Editing a minibinder against a bacterial DUF4325 domain

The binder covered a surface made of two loops and the neighbouring helices of a bacterial DUF4325 domain-containing protein. This patch offered exposed backbone, a pair of serines and several acidic side chains.

Target sequence: MRLNSMTVKISIASDFSRHPAGRVIADGPFSGESFRKKFLEPPIKNDKHITIDLDGTRGYGSSFLEEAFGGLIREGFLPERVKELITFKASDQSLIQEILEYIDDAGK

Starting binder, 84 residues: MLSERAREALLRILEEKGFGDDLDAVAYYVERYLRPPRRRERVAYDLYVILMWRAREKGLDISEEEIEELVGELIRRAEEIEGR

Folding the sequences together gives this model.
Amino acid sequence: MRLNSMTVKISIASDFSRHPAGRVIADGPFSGESFRKKFLEPPIKNDKHITIDLDGTRGYGSSFLEEAFGGLIREGFLPERVKELITFKASDQSLIQEILEYIDDAGK
Amino acid sequence: MLSERAREALLRILEEKGFGDDLDAVAYYVERYLRPPRRRERVAYDLYVILMWRAREKGLDISEEEIEELVGELIRRAEEIEGR
């Protein structure tokens, strides 16, 4: 077995949904809660670095973004640690800034 | 929070289109649109996708264009009531 995956790579569009939207699982299968629980919490609990590619979706719901990323803080992860472990890739830098603001706002 | 009057108006629209049991979810996203966190277009996108998914789950014969029109109608009606 090779120890070659200290970084988990995730494409939201390819690995999760081209239509990430909604806050909770009751809103639908591609909600922020669903993404957080399936793709973010497991690697973060194991101190793995994550690279998230945000390109390729048809859009993002604001509640999706806030629950997926701000929800990590509510689950008990520290904002500074989350920002250390997650690297975002996007053609739209304002989207990255918006996500970082949700993380910071949830810590207040 | 949306007023009782606004919630009643949204319910009438929703019942007419087959979404009568979705009022609580719809009202949440409509209120967020009226007081948006960052970009109201992202809130409208949440609502659009949720209604598309609920329509498919219910087996409703409603097009994406009709869902877009419904989202607009819900928001417009709530703005009229809450905006005075």
């Amino acid at each position: 077995m090779r120890l070659n995956s200290m970084t988990v790579k995730i494409s939201i569009a390819s690995d999760f949904s081209r239509h990430p939207a909604g806050r909770v699982i009751a809103d639908g299968p591609f909600s922020g809660e669903s993404f957080r629980k399936k793709f973010l919490e497991p690697p973060i609990k194991n101190d793995k670095h994550i690279t998230i590619d945000l390109d390729g979706t048809r859009g993002y719901g604001s509640s999706f973004l806030e629950e997926a990323f701000g929800g990590l803080i509510r689950e008990g992860f520290l904002p500074e640690r989350v920002k250390e472990l997650i690297t975002f890739k996007a053609s739209d830098q304002s989207l990255i800034q918006e996500i970082l603001e949700y993380i910071d706002d949830a810590g207040k | 929070m949306l007023s009782e009057r606004a919630r009643e108006a949204l319910l009438r629209i929703l019942e007419e289109k087959g979404f009568g049991d979705d009022l609580d979810a719809v009202a949440y996203y409509v209120e967020r649109y009226l007081r948006p966190p960052r970009r109201r277009e992202r809130v409208a996108y949440d609502l659009y996708v949720i209604l598309m998914w609920r329509a498919r789950e219910k087996g409703l014969d409603i097009s994406e264009e009709e869902i877009e029109e419904l989202v607009g109608e819900l928001i417009r009606r709530a703005e009229e009531i809450e905006g005075r």

All structures and binding outcomes here came from computation, and none was measured. Each step was built on, and compared with, the best design so far, the incumbent. Edited residues are always the binder's, and the partners they touch are the target's.

Step 1 made A25→V in helix 2 and V43→T in helix 3, where the old residues grazed D27 and S62, respectively. Predicted affinity was higher, and both edits were kept. V25 still only grazed D27, but T43 hydrogen-bonded to S62, and the binder's R39 gained salt bridges to E98 and E101. These polar contacts may explain the gain.

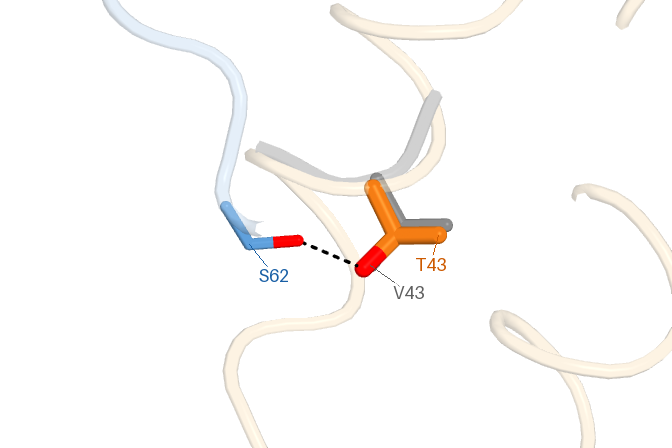
V43→T beside target S62, with the old side chain gray, the new one orange and target residues blue. Each close-up shows one of several predicted models, with close polar atoms joined by dashes; the text follows the consensus of the predictions, so the two can differ.

Step 2 tried R39→S and M52→T. R39, in a loop, lay against S62 and paired with E98 and E101, while M52 brushed H19. The variant came out far behind in the prediction. Neither new residue held a steady contact. Lost salt bridges were one possible cause, but the edits were not separated.

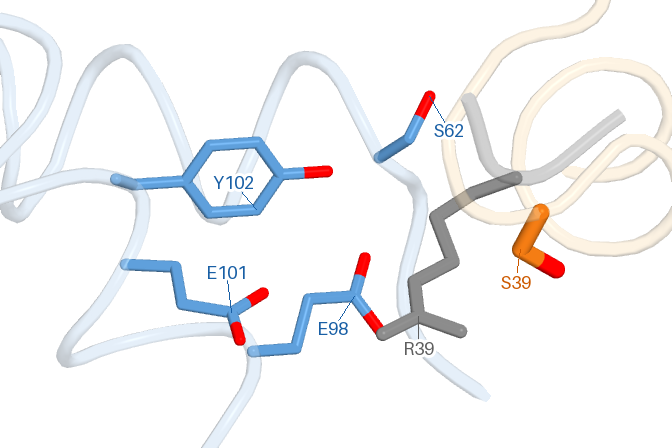
R39→S with target S62, E98, E101 and Y102.

Step 3 combined R39→E, at that same salt-bridging position, with Y45→F in helix 3, where the tyrosine hydrogen-bonded to H19 and rested on G59 and Y60. Predicted affinity was about unchanged, so the incumbent stayed. E39 sat near the like-charged E98, while F45 packed against H19, A21, R58, G59 and Y60. Broader packing may have offset the repulsion, or R39 mattered less than step 2 suggested.

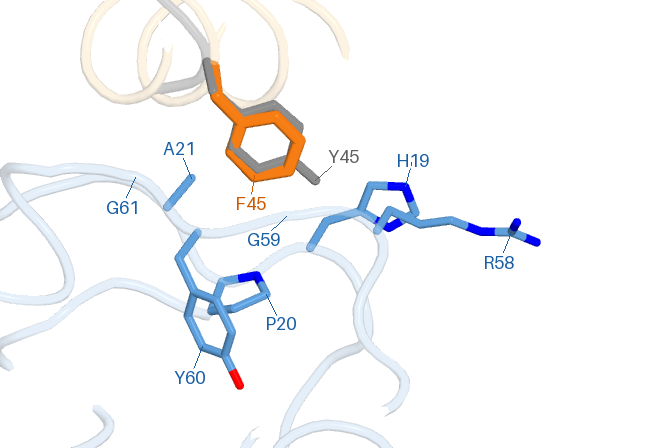
Y45→F among target H19, A21 and R58 to G61.

Step 4 brought back Y45→F with P36→R and I50→V. Loop residue P36 had no steady partner, and I50 leaned on G22 and D27. Together they were predicted to boost binding, and all three were carried forward. R36 found no partner and V50 made only light contact, so the broader packing of F45 was the likeliest, though unproven, contributor.

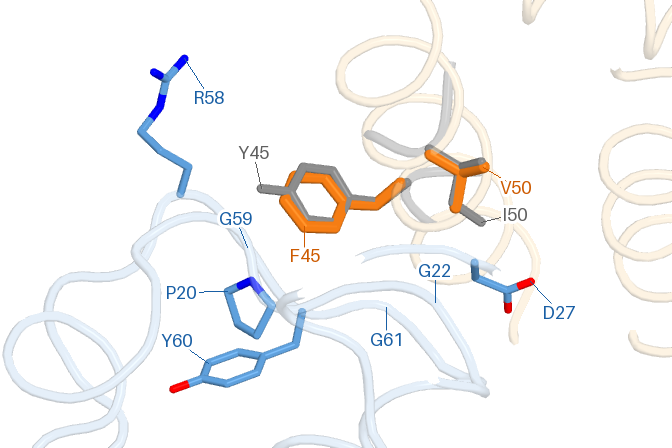
Y45→F and I50→V near target G22, D27 and R58 to G61.

Step 5 made only D46→N, in helix 3. The aspartate hydrogen-bonded to the backbone of G22, S62 and S63 and packed against G61 and S63. Predicted affinity was far lower, and no reliable binding arrangement emerged. Backbone NH groups at the start of a helix suit a carboxylate, so a neutral amide probably could not substitute.

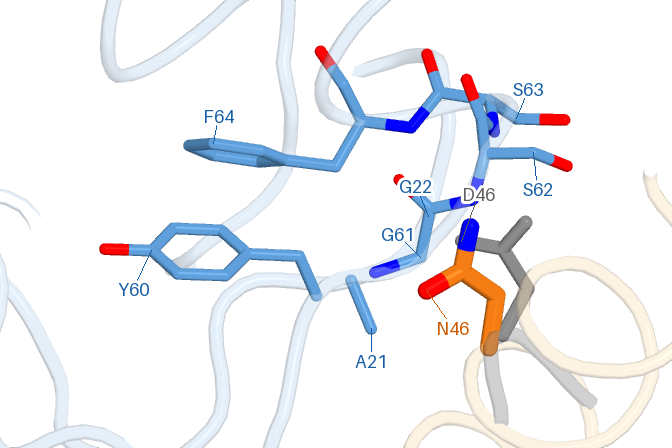
D46→N overlaid on the earlier pose, near target G22 and G61 to F64.

Step 6 changed helix 2 with Y29→N and R32→T. Y29 hydrogen-bonded to D27 and the R23 backbone, and R32 bonded to S63 while sitting near the positive R23. This pair came out behind in the prediction. N29 bonded to S63 instead, and T32 hardly reached S62. The shorter side chains probably covered too little of the target.

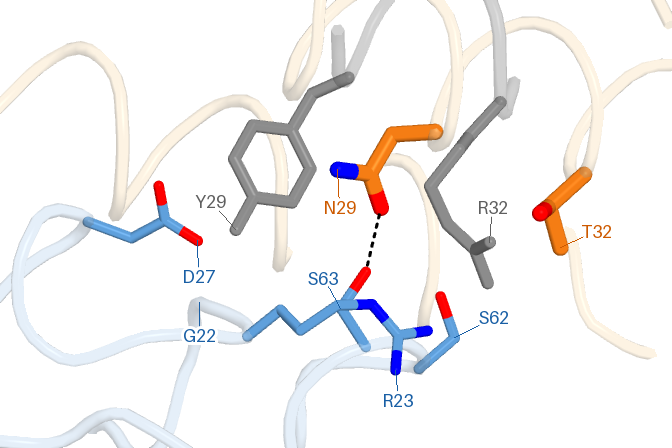
Y29→N and R32→T near target R23, D27, S62 and S63.

Step 7 introduced Y28→I, D46→Y and V49→R. Y28 hydrogen-bonded to R23, D46 held the backbone site, and V49 covered H19 and A21. The set was predicted to diminish binding sharply, leaving the placement uncertain. Given step 5, losing the aspartate could have been enough.

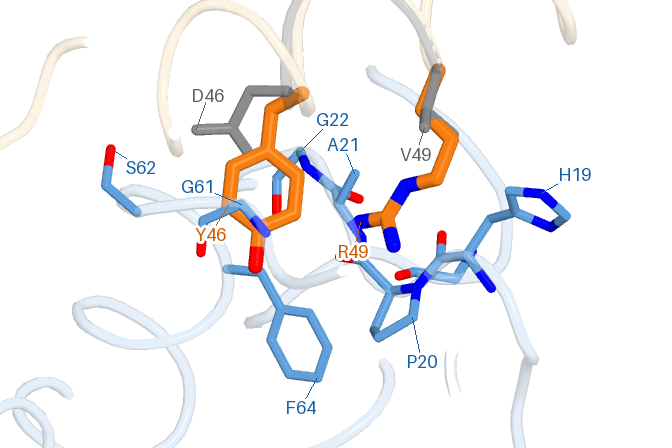
D46→Y and V49→R overlaid on the earlier pose, near target H19, A21, G22 and S62.

Step 8 tested R42→F alone. This helix 3 arginine packed on G61, S62 and E98, formed a salt bridge with E98, and shared a backbone hydrogen bond with S62. Predicted affinity was much lower, without a trustworthy pose. A rigid, uncharged ring presumably suited this acidic neighbourhood poorly.

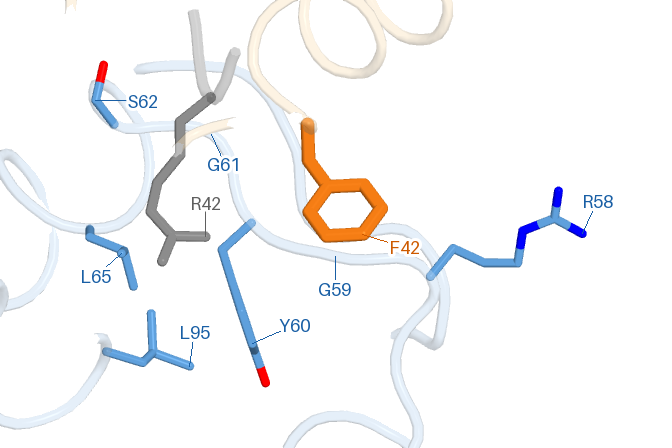
R42→F near target G61, S62, L65 and L95.

Step 9 replaced the same arginine through R42→Q, alongside I13→L, at a helix 1 position with no steady contact, and F45→Y, at the ring spanning both target loops. The design fell behind in the prediction. L13 stayed out of contact, Q42 reduced the E98 salt bridge to a hydrogen bond, and Y45 regained its H19 bond but lost R58. Either interface edit could have been responsible.

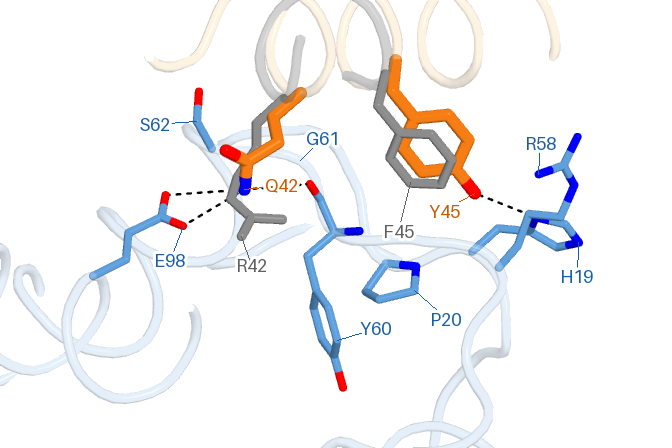
F45→Y and R42→Q with target H19, R58, Y60, S62 and E98.

Step 10 paired Y29→Q with D46→Y, replacing the partner of R23 and D27 and the partner of the G22, S62 and S63 backbone. Predicted affinity was far lower, and the binder could not be placed with confidence. Two hydrogen-bonding groups had changed at once, so their shares were unclear.

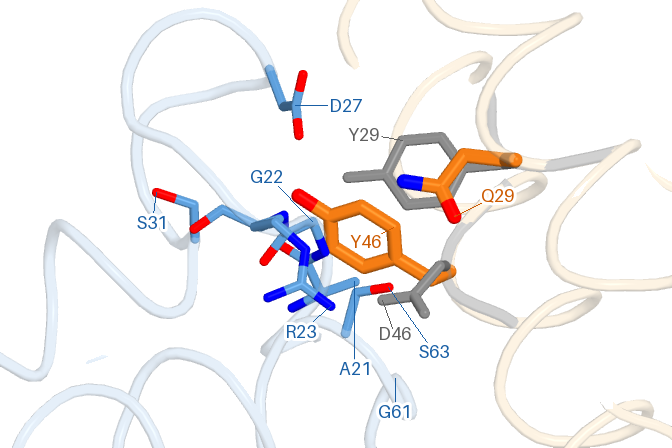
D46→Y and Y29→Q overlaid on the earlier pose, near target G22, R23, D27 and S63.

Step 11 made just Y29→W, where tyrosine both packed on D27 and bonded to it and to R23. This was predicted to diminish binding greatly, with no dependable pose. Tryptophan is bulkier and lacks the hydroxyl, suggesting that an aromatic ring alone was insufficient.

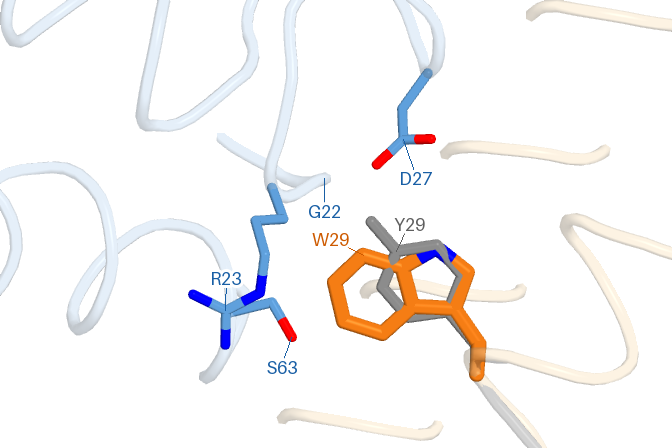
Y29→W overlaid on the earlier pose, near target G22, R23, D27 and S63.

Step 12 edited helix 3 with T43→Y, D46→S and V50→Y. T43 bonded to S62, D46 gripped the backbone nearby, and V50 skimmed G22 and D27. The variant landed far behind in the prediction, its docking unresolved. Serine probably could not replace the carboxylate, and the two rings may have added crowding.

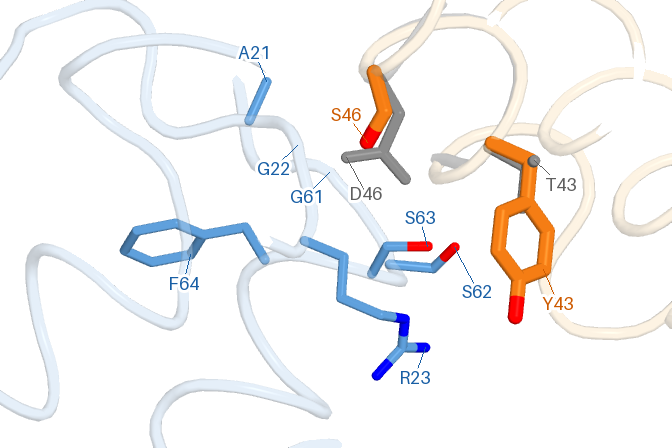
D46→S and T43→Y overlaid on the earlier pose, near target G22, S62 and S63.

Step 13 tried Y29→R, T43→K and F45→L, whose old residues met R23 and D27, S62, and the two loops, respectively. Predicted affinity was again much lower. Without a credible pose, there were no contacts to show which edit mattered.

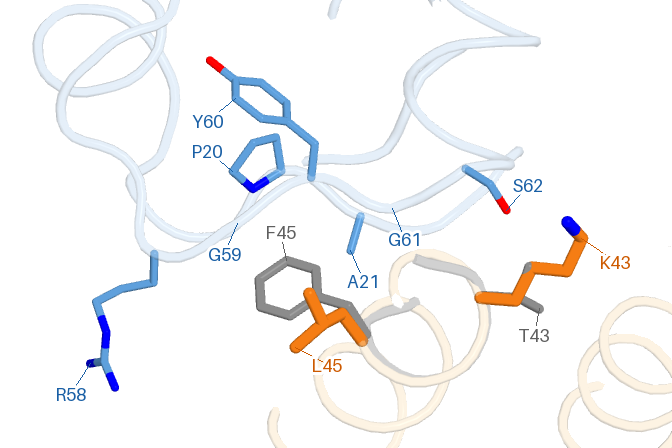
F45→L and T43→K overlaid on the earlier pose, near target A21 and R58 to S62.

Step 14 combined R32→K, F45→L and W53→F. R32 bonded to S63, F45 spanned the loops, and W53, in helix 3, covered A21 and D27 through F30. These edits were predicted to diminish binding substantially. K32 had no lasting contact, L45 kept only G59 and Y60, and F53 lost A21 and F30. The cumulative loss of coverage was a plausible cause.

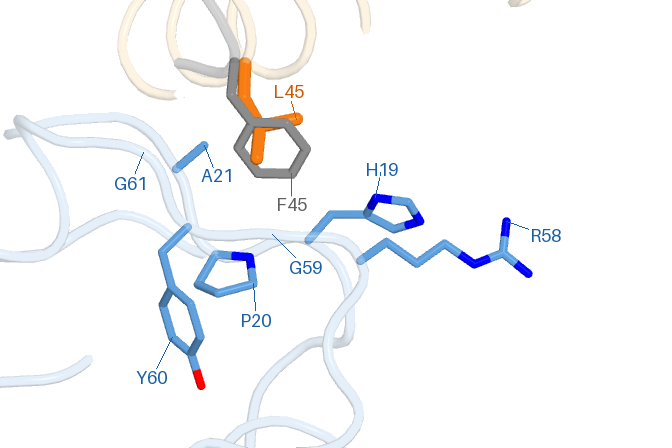
F45→L with target H19, A21 and R58 to G61.

Step 15 made D46→E alone, lengthening the side chain that bonded to G22, S62 and S63. It came out far behind in the prediction and yielded no convincing pose. Since the charge was preserved, the site seemed to need aspartate's exact reach too.

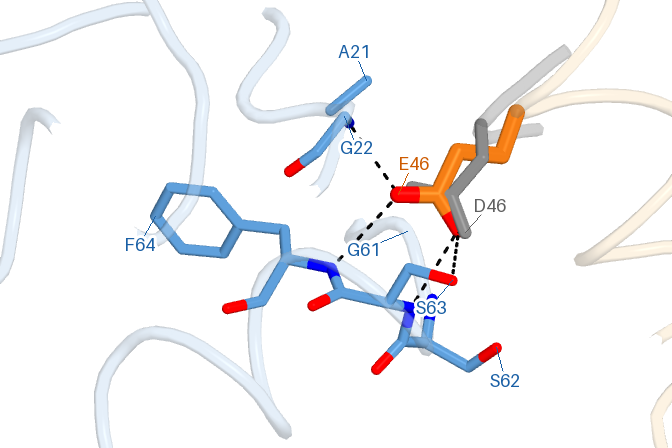
D46→E near target G22 and G61 to F64.

Step 16 tested R32→W, replacing the arginine that bonded to S63 close to the like-charged R23. Predicted affinity was higher, and the edit joined the incumbent. W32 packed against S62, S63 and E66. The binder's R42 gained contacts with D92, S94 and L95, although T43 lost its S62 bond. Added packing and relief of repulsion probably helped. Threonine had also removed the charge in step 6, but offered little surface.

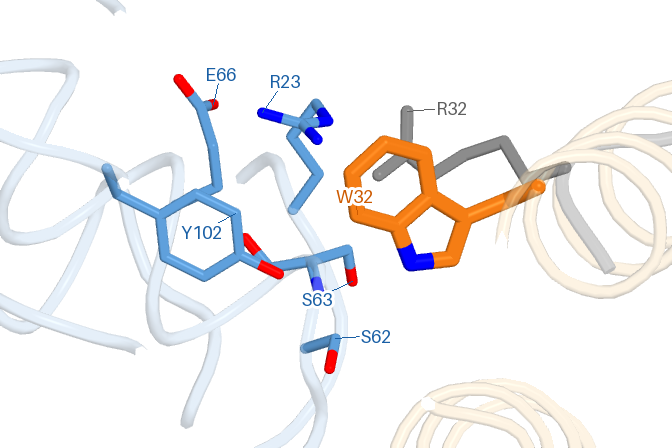
R32→W with target R23, S62, S63 and E66.

Step 17 made R35→S in helix 2, where there was no steady contact, and R54→K in helix 3, where the arginine brushed A26 and D27. The pair came out ahead in the prediction and was kept. S35 had no steady partner either, while K54 hydrogen-bonded to the A26 backbone. That bond may have helped, though neither edit was tested alone.

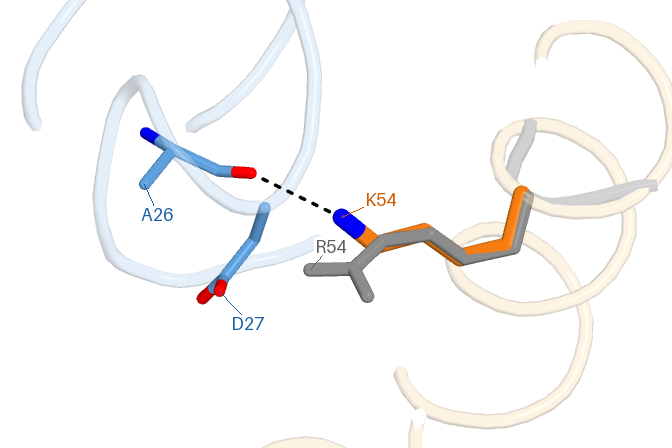
R54→K beside target A26 and D27.

The best design thus carried A25→V, R32→W, R35→S, P36→R, V43→T, Y45→F, I50→V and R54→K. Its predicted affinity was far higher than the starting binder's, and its interface was modelled with confidence.

Final binder: MLSERAREALLRILEEKGFGDDLDVVAYYVEWYLSRPRRRERTAFDLYVVLMWKAREKGLDISEEEIEELVGELIRRAEEIEGR

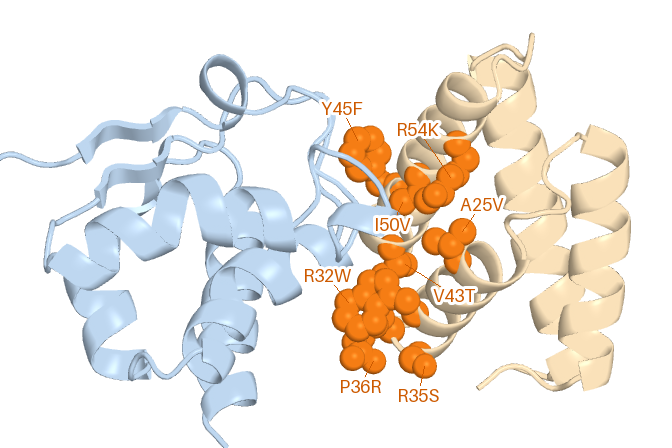
The final complex, with the target pale blue, the binder pale orange and changed side chains as orange spheres.

For this target, the predictions favored three binder anchors: aspartate at 46 against the G22, S62 and S63 backbone, arginine at 42 among the acidic D92 and E98, and tyrosine at 29 bridging R23 and D27. Tryptophan was favored at 32, over S62, S63 and E66.

With less direct evidence, they favored phenylalanine at 45 across the two loops and tryptophan at 53 over G28 and P29. The binder's Y28, R39, V49 and K54 completed the interface, but none was tested in isolation.

The edits to avoid were any replacement of D46, even asparagine or glutamate, a ring in place of R42, and tryptophan at 29. Shrinking the rings at 45 and 53 together also looked risky.